The target was a DUF371 domain-containing protein from Natranaeroarchaeum.

Target sequence, possibly a single domain: MEERISAHGHKHVSADHASTFEVTTDDFLTPAGDCILAIEADRAPADFDPEFVDACQDAEATITATVEVGGMSQSVTGSGHPDLSFESDRSAVVRASDHVDDRTVTVNADHGAIGIDDEIVDALAAGTELTLTLEVE

Starting nanobody, numbered sequentially along the chain: QVQLQESGGGLVQAGGSLRLSCVASGRSISDFAMVWFRQAPGKERKFVAAIRGVRTWYAESVKGRFTISRDNAKNTVHLQMNSLKPEDTAVYYCHSFDGDTLDQYWGKGTQVTVSS

Predicted starting complex, target first:
């Protein structure tokens, strides 16, 4: 089962945050927002199919987040969690920690924004389109 | 839960100075990113300055004139605005987010008016 979000980068993308990365519907990115990879997302967790959400609400589920940017691709693997609500209409957050809020789409992920390859970060800093694909198994 | 309250706005002549304050209540903001935005009438909200730890950032239009700082003992962030120009006229908003959870908070804004 999968869900997709389309967004694009921004000149202030740095991807320096160790424990998270984020794709947001916001139309701005400040230099302090070092977790944010992309802005002006077309969807948020609140738009996801209930069957996908149900599958993610299980600590035994594996959730793979794949970012595609400029013909490059990178995946991060995390876990489901029973408390994942998928209620945010604003942003999706991948977390290396086990913190859960209405934006969280996976927990215990392998890395945050800092683990994204420099070539991908450079393309995002140039404003390149990003596709985020979430798969639950 | 954090609540943000801005103060220090007002009317000032061009070339003058103002110091804005943003006081947080509810919990400590020492690990938060703190951001100032401004919104002129009929325009979009624009980034002004940010502070996170010891790092600071400034919009090009204010660099060299504005200084952001924080006083963690008072749970407060300041924006010192010098050499004010009429184009600095706006409502100034304090914004913060938790560096770990990414919870976000906004103040209600304070008006700054710079007359020629």
């Amino acid at each position: 089962m999968e869900e997709r979000i389309s967004a694009h980068g921004h000149k202030h993308v740095s991807a320096d945050h160790a424990s998270t990365f984020e794709v947001t519907t916001d139309d701005f990115l400040t230099p302090a927002g070092d977790c944010i990879l992309a802005i002006e997302a077309d969807r948020a967790p609140a738009d996801f199919d209930p069957e996908f959400v149900d599958a993610c609400q299980d600590a035994e589920a594996t959730i793979t987040a794949t970012v595609e940017v400029g013909g490059m691709s990178q995946s991060v693997t995390g876990s489901g969690h029973p408390d994942l609500s998928f209620e945010s209409d604003r942003s999706a957050v991948v977390r290396a920690s086990d913190h859960v809020d209405d934006r969280t789409v996976t927990v215990n992920a392998d890395h945050g924004a800092i683990g994204i390859d420099d070539e991908i970060v450079d393309a995002l800093a140039a404003g390149t389109e990003l596709t985020l694909t979430l798969e639950v198994e | 839960q954090v609540q943000l309250q801005e103060s220090g706005g007002g009317l000032v002549q061009a070339g003058g100075s103002l110091r804005l304050s943003c006081v947080a209540s509810g919990r400590s903001i020492s690990d938060f990113a703190m951001v100032w935005f401004r919104q002129a009438p009929g325009k979009e909200r624009k980034f002004v300055a940010a502070i996170r730890g010891v790092r600071t950032w400034y919009a090009e239009s204010v660099k060299g004139r504005f200084t952001i700082s924080r006083d963690n003992a008072k749970n407060t962030v300041h924006l010192q605005m010098n050499s004010l120009k009429p184009e600095d006229t706006a409502v100034y908003y304090c914004h913060s987010f938790d560096g770990d959870t990414l919870d976000q908070y906004w103040g209600k804004g304070t008006q700054v008016t710079v007359s020629s």

All structures and effects on binding described here were computed, and none was measured.

## Candidate 1: D103Y

The first edit swapped an aspartate in the binder's CDR3 for tyrosine. The starting design had no reliable placement on the target, so the aspartate had no assignable contacts. In summary, D103Y was a predicted setback. The variant could not be placed either, leaving no structural explanation, and the starting design remained the current lead.

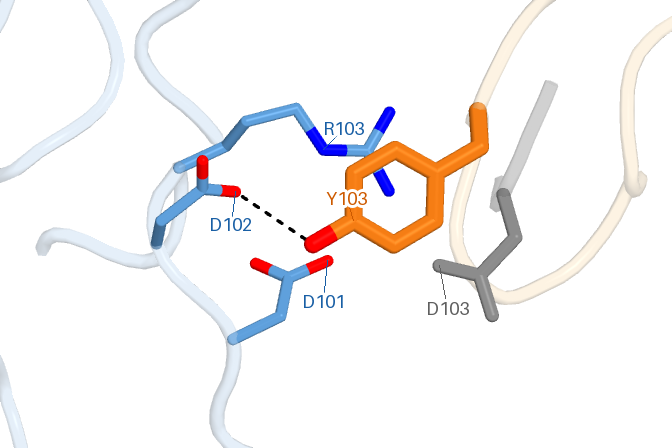
D103Y is shown with target D101, D102 and R103, with the old side chain in gray, the new one in orange and target residues in blue. Only one of the repeated predictions is pictured each time, with dashes for its possible hydrogen bonds; the discussion ignores those that don't recur across predictions.

## Candidate 2: L102G

L102G removed the neighbouring CDR3 side chain, whose partners were likewise unknown. The variant's predicted affinity seemed about the same as the current lead's. It still lacked a dependable pose, so the tie said little about what this position needed. The edit was not kept.

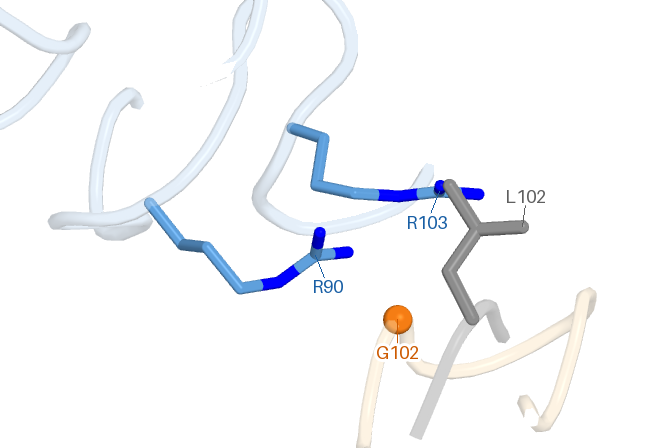
L102G is shown with target R90 and R103, with the old binder superimposed on the new pose.

## Candidate 3: A50N, G99D and L102F

This candidate combined A50N in CDR2 with G99D and L102F in CDR3, enlarging three residues that had no established contacts. Incorporating them reduced predicted affinity. No convincing complex emerged, and the loss could not be assigned to any one edit.

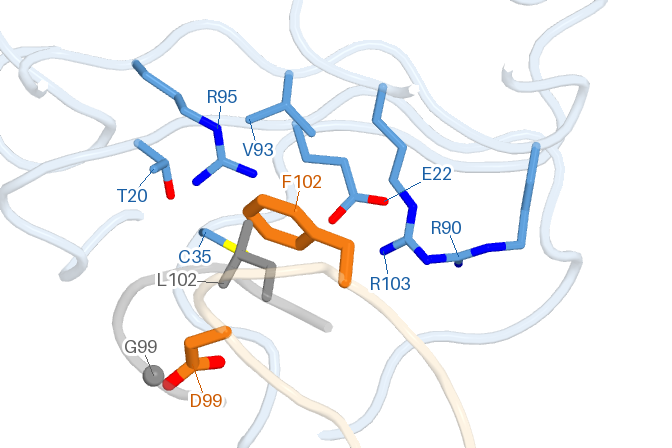
L102F and G99D are shown with target residues including E22, C35, V93 and R95.

## Candidate 4: R52F, D100N and D103G

Three charged residues with unknown partners were neutralized, through R52F in CDR2 and D100N and D103G in CDR3. As a result, computed affinity decreased. The binder's placement stayed uncertain, so there was no telling which charge, if any, had mattered.

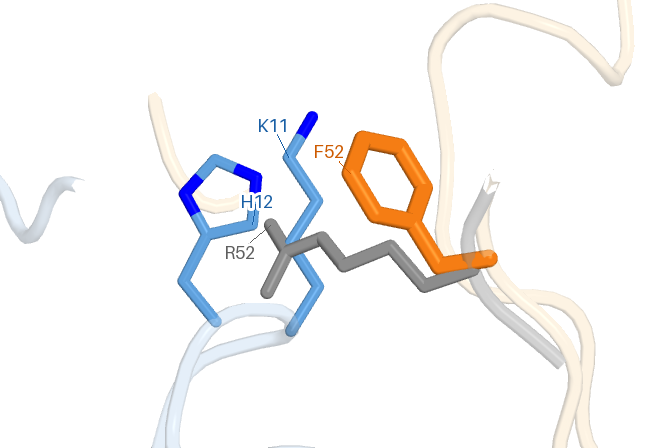
R52F is shown with target K11 and H12, with the old binder overlaid on the new pose.

## Candidate 5: V35L

V35L added a carbon to a hydrophobic CDR1 side chain that had no assigned contacts. The prediction amounted to a setback. Leucine may have fitted the local space less well, but there was no trustworthy complex to check that against.

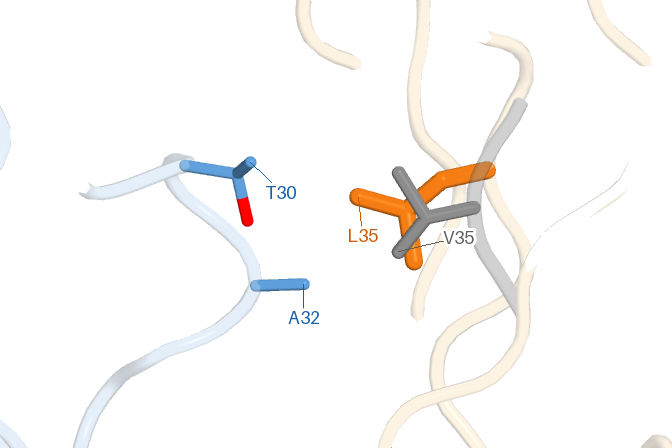
V35L is shown with target T30 and A32.

## Candidate 6: A33E, V35T and R55T

A33E and V35T made CDR1 more polar, while R55T removed a positive charge from CDR2. None of the old residues had known partners. Modelled affinity appeared lower than the current lead's. Again no clear pose was available to explain it, and the starting sequence stayed in place.

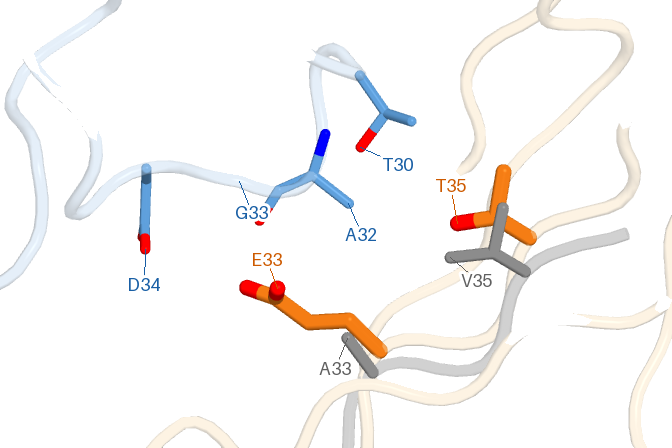
A33E and V35T are shown with target T30, A32, G33 and D34.

## Candidate 7: D100E

D100E lengthened an acidic CDR3 side chain, whose contacts were undefined, by one methylene. Incorporating it boosted predicted affinity, and the variant became the current lead.

The binder now had a credible pose, with E100 just brushing target S19, T20, R95 and S97. The extra reach, or glutamate's different backbone preferences, may have helped the loop settle, although such light contacts did not fully explain the gain.

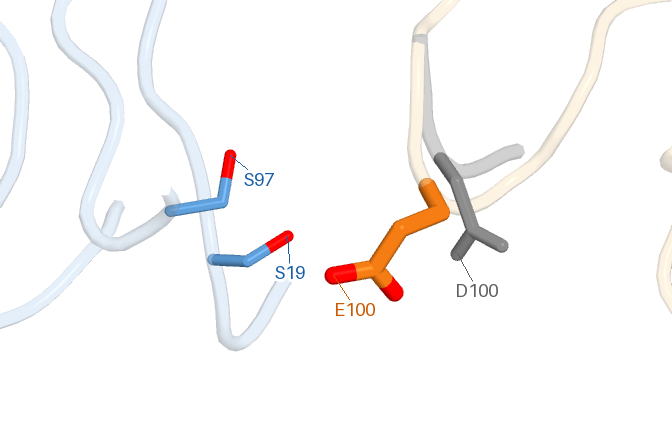
D100E is shown with target S19 and S97.

## Candidate 8: R55L

Binder R55, in CDR2, lay in glancing contact with target D16 and was changed to leucine. As a result, predicted affinity decreased. L55 found no lasting partner on the target. Even a loosely placed arginine can attract a nearby carboxylate, and the shorter, neutral leucine probably gave up that attraction.

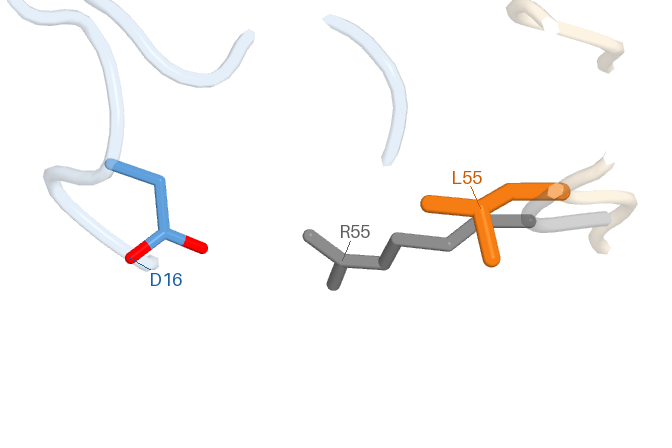
R55L is shown with target D16.

## Candidate 9: W57F

Binder W57, also in CDR2, rested against target P31 and A32, and W57F gave it a smaller aromatic ring. The computed result was a large setback. The complex could no longer be modelled reliably. Proline rings pack well against aromatic faces, so the broad indole plausibly supplied a surface that phenylalanine could not match.

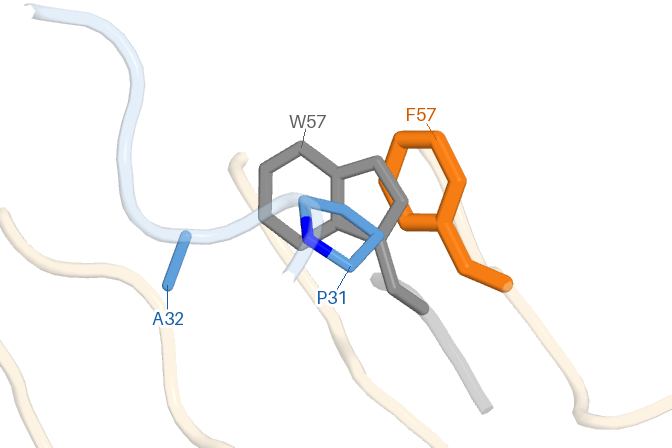
W57F is shown with target P31 and A32.

## Candidate 10: R55Y, W57G and F97L

R55Y and W57G in CDR2 came together with F97L in CDR3. In the current lead, R55 grazed target D16, W57 covered target P31 and A32, and F97 also leaned on that alanine. The variant's predicted affinity appeared far lower, and its pose became uncertain. Losing the tryptophan was a reasonable suspect after W57F, but the three edits could not be separated.

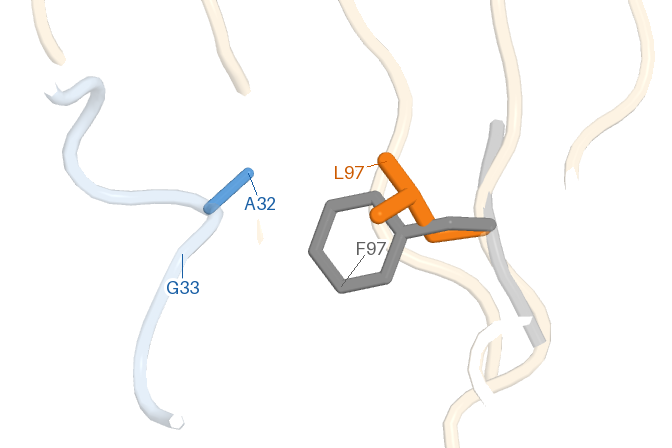
F97L is shown with target A32 and G33.

## Candidate 11: T101D

T101D put a carboxylate on a CDR3 residue that packed against target H99 and made backbone hydrogen bonds with target R95 and R103. Incorporating it reduced predicted affinity.

The aspartate kept the same interactions, so the contacts alone did not explain the loss. Threonine's beta branch may have supported the backbone conformation better, or the added charge may have been costly to desolvate despite the nearby arginines.

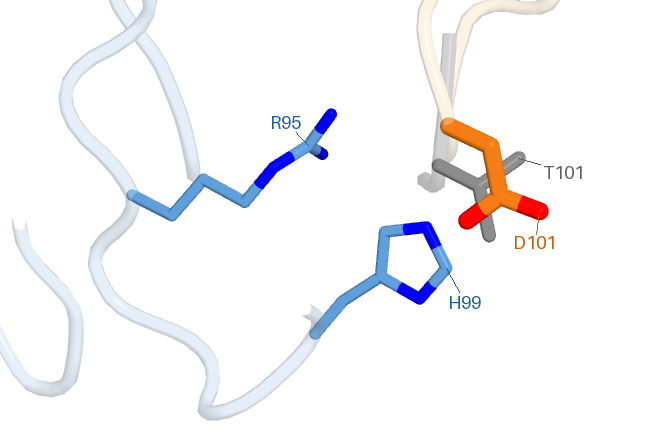
T101D is shown with target R95 and H99.

## Candidate 12: L102I

Binder L102 sat against target T20, C35 and V93 and made a backbone hydrogen bond with target R103. L102I moved its branch point one carbon closer to the backbone. As a result, predicted affinity increased greatly, and the edit joined D100E in the current lead.

I102 kept the hydrogen bond and packed against target E22, V93 and R103. Elsewhere, binder W106 gained contact with target F28, while binder R52 lost a hydrogen bond to the backbone of target A32. Because the two isomers are alike in size and hydrophobicity, shape was the likely cause. Beta branching favors an extended backbone, which may have suited this part of CDR3 beside the target's strands.

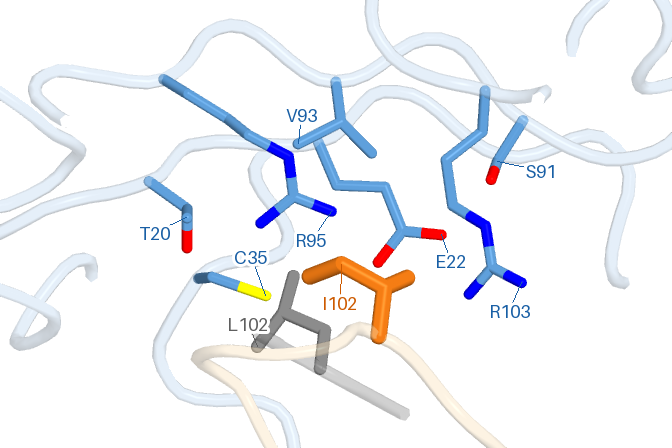
L102I is shown with target residues including T20, E22, C35, V93 and R103.

## Candidate 13: R52K, F97Q and Q104R

This candidate combined R52K in CDR2 with F97Q and Q104R in CDR3. R52 had hydrogen-bonded to the backbone of target P31 and lain against target D34 in a salt bridge. F97 had covered target A32, G33, C35 and I36, and Q104 had hydrogen-bonded to target D26. Taken together, the edits were a predicted improvement, and all three were carried forward.

K52 kept the bridge to target D34, whereas Q97 only skimmed target A32, D34 and C35. R104 formed a salt bridge with target E22, though close to the like charge of target R103. Elsewhere, binder W57 gained packing against target A32, and binder G99 and E100 gained backbone hydrogen bonds with target H17 and S19, respectively. Binder A33, V35 and F47 lost their respective packing against target A32, T30 and H12.

The interface seemed to have shifted, trading some nonpolar contact for polar pairing, but no single edit could be credited.

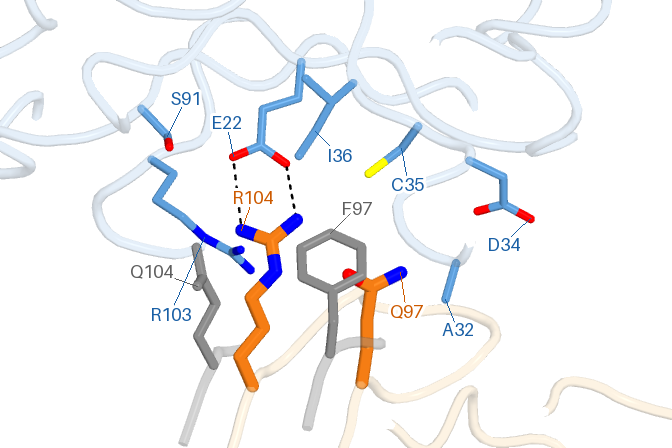
F97Q and Q104R are shown with target residues including E22, A32, D34, C35 and R103.

## Candidate 14: D103R

Binder D103 formed a salt bridge with target R103 while lying near the like-charged target D101. D103R reversed its charge. Modelled affinity appeared far below that of the current lead.

The new arginine made only marginal contact with target R103, and binder E100 lost its hydrogen bonds to target S19. The salt bridge had probably outweighed any repulsion from target D101, and removing it seemed to disturb the loop beyond the edited residue.

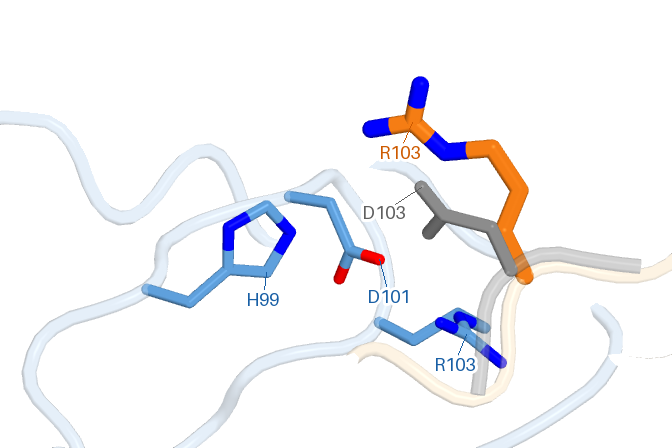
Binder edit D103R is shown with target H99, D101 and R103.

## Candidate 15: R104I

R104I replaced the CDR3 arginine that paired with target E22 and sat close to target R103. Incorporating it reduced computed affinity.

I104 scarcely reached target R90 and R103. Binder I102 gained packing against target T20, and binder D103 gained a hydrogen bond to target H99, but these apparently did not make up for the lost salt bridge. This suggested that the arginine was useful despite its positively charged neighbour.

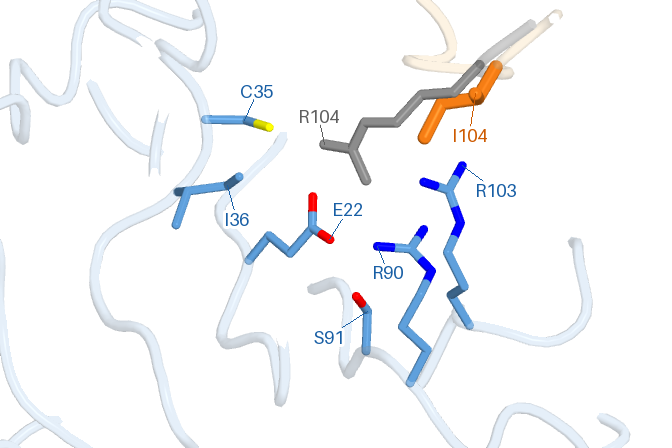
R104I is shown with target residues including E22, R90 and R103.

## Candidate 16: I102L

I102L restored the original CDR3 leucine. By now, I102 was nestled against target H17, C35, V93 and R103, with a backbone hydrogen bond to the last. As a result of the reversal, predicted affinity fell sharply.

Leucine kept that bond and much of the packing, exchanging target R103 for T20, but binder E100 lost its hydrogen bonds to target S19. Isoleucine had now been strongly preferred in two backgrounds, plausibly because its shape positioned the surrounding loop better.

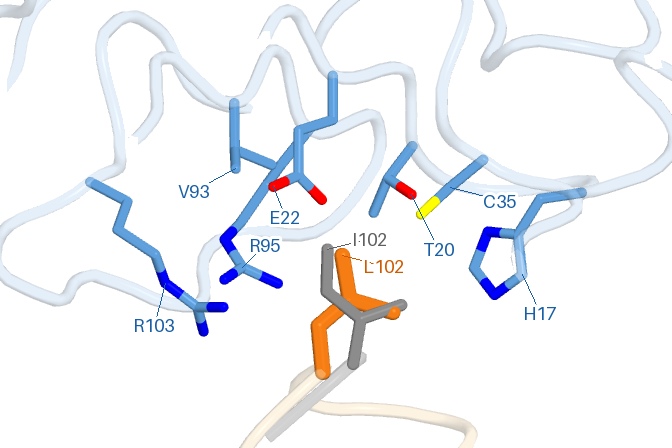
I102L is shown with target residues including H17, T20, C35, V93 and R103.

## Candidate 17: V35L

V35L was tried again, this time with the CDR1 valine in faint contact with target T30 and A32. The verdict was a large predicted setback, and the binder no longer had a well-defined placement. Leucine had fared worse in both backgrounds, perhaps because it crowded the target loop or the nanobody's own neighbouring residues.

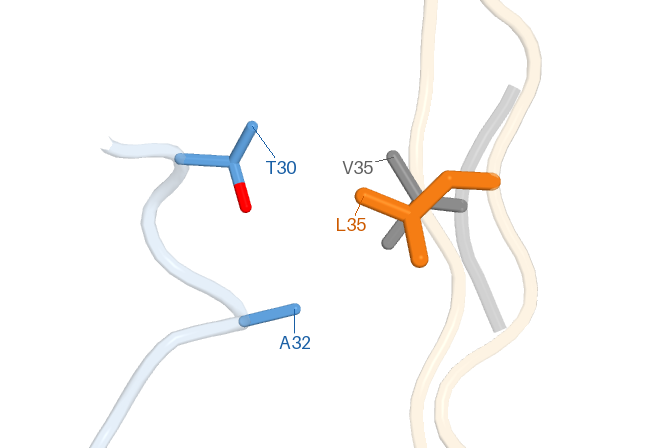
V35L is shown with target T30 and A32.

## Candidate 18: E100W

E100W put a bulky aromatic in place of the CDR3 glutamate, which engaged target S19 through backbone and side-chain hydrogen bonds. Predicted affinity appeared far lower than the current lead's. W100 lay against target S19 and S97 without those bonds, suggesting that packing was a poor substitute for hydrogen bonding at this polar patch.

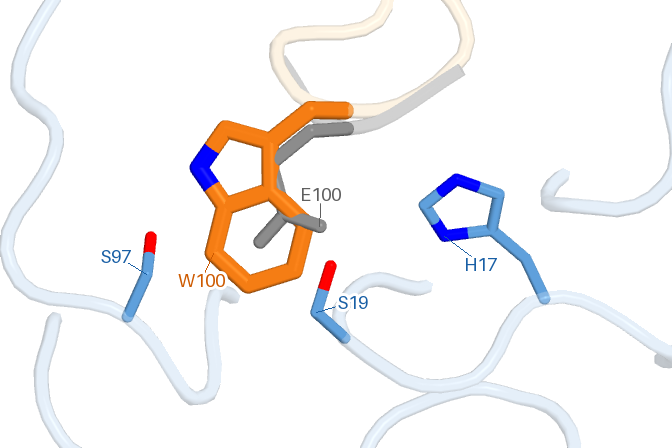
E100W is shown with target H17, S19 and S97.

## The final design and what the target favored

The best design was candidate 13, carrying R52K, F97Q, D100E, L102I and Q104R. Its predicted binding was far better than the starting design's, and its interface was modelled with confidence.

Final sequence: QVQLQESGGGLVQAGGSLRLSCVASGRSISDFAMVWFRQAPGKERKFVAAIKGVRTWYAESVKGRFTISRDNAKNTVHLQMNSLKPEDTAVYYCHSQDGETIDRYWGKGTQVTVSS

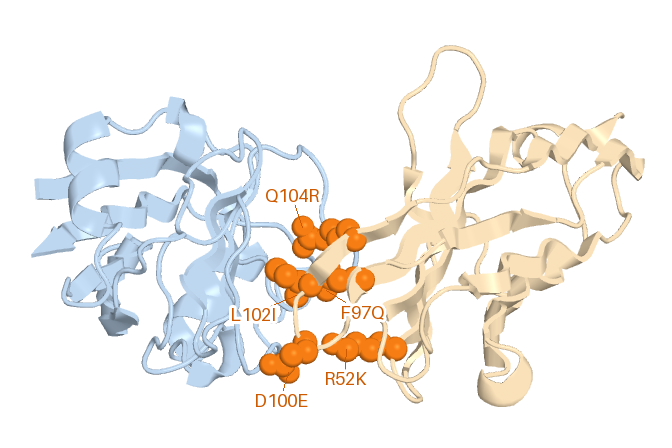
The whole final complex is shown with the target in pale blue, the binder in pale orange and side chains that differ from the start as orange spheres.

The predictions favored an interface built around binder residues 99 to 104, with backbone hydrogen bonds to target H17, S19, R95 and R103. Within that stretch, they preferred glutamate at 100 to bond with target S19, threonine at 101 against target H99, and isoleucine at 102 against target C35 and V93. Aspartate at 103 and arginine at 104 complemented target R103 and E22.

Outside CDR3, the models favored tryptophan at 57 over target P31 and A32, and a compact valine at 35. Positive side chains at 52 and 55 paired with target D34 and D16. Framework F37 and F47 added packing along target F28, T30 and P31, although neither was varied.

The predictions argued against shrinking binder W57, putting leucine at 35 or 102, placing aspartate at 101, reversing the charge at 103, or making 55, 100 or 104 hydrophobic. Even conservative swaps had large computed effects, so side-chain shape deserved as much attention as charge.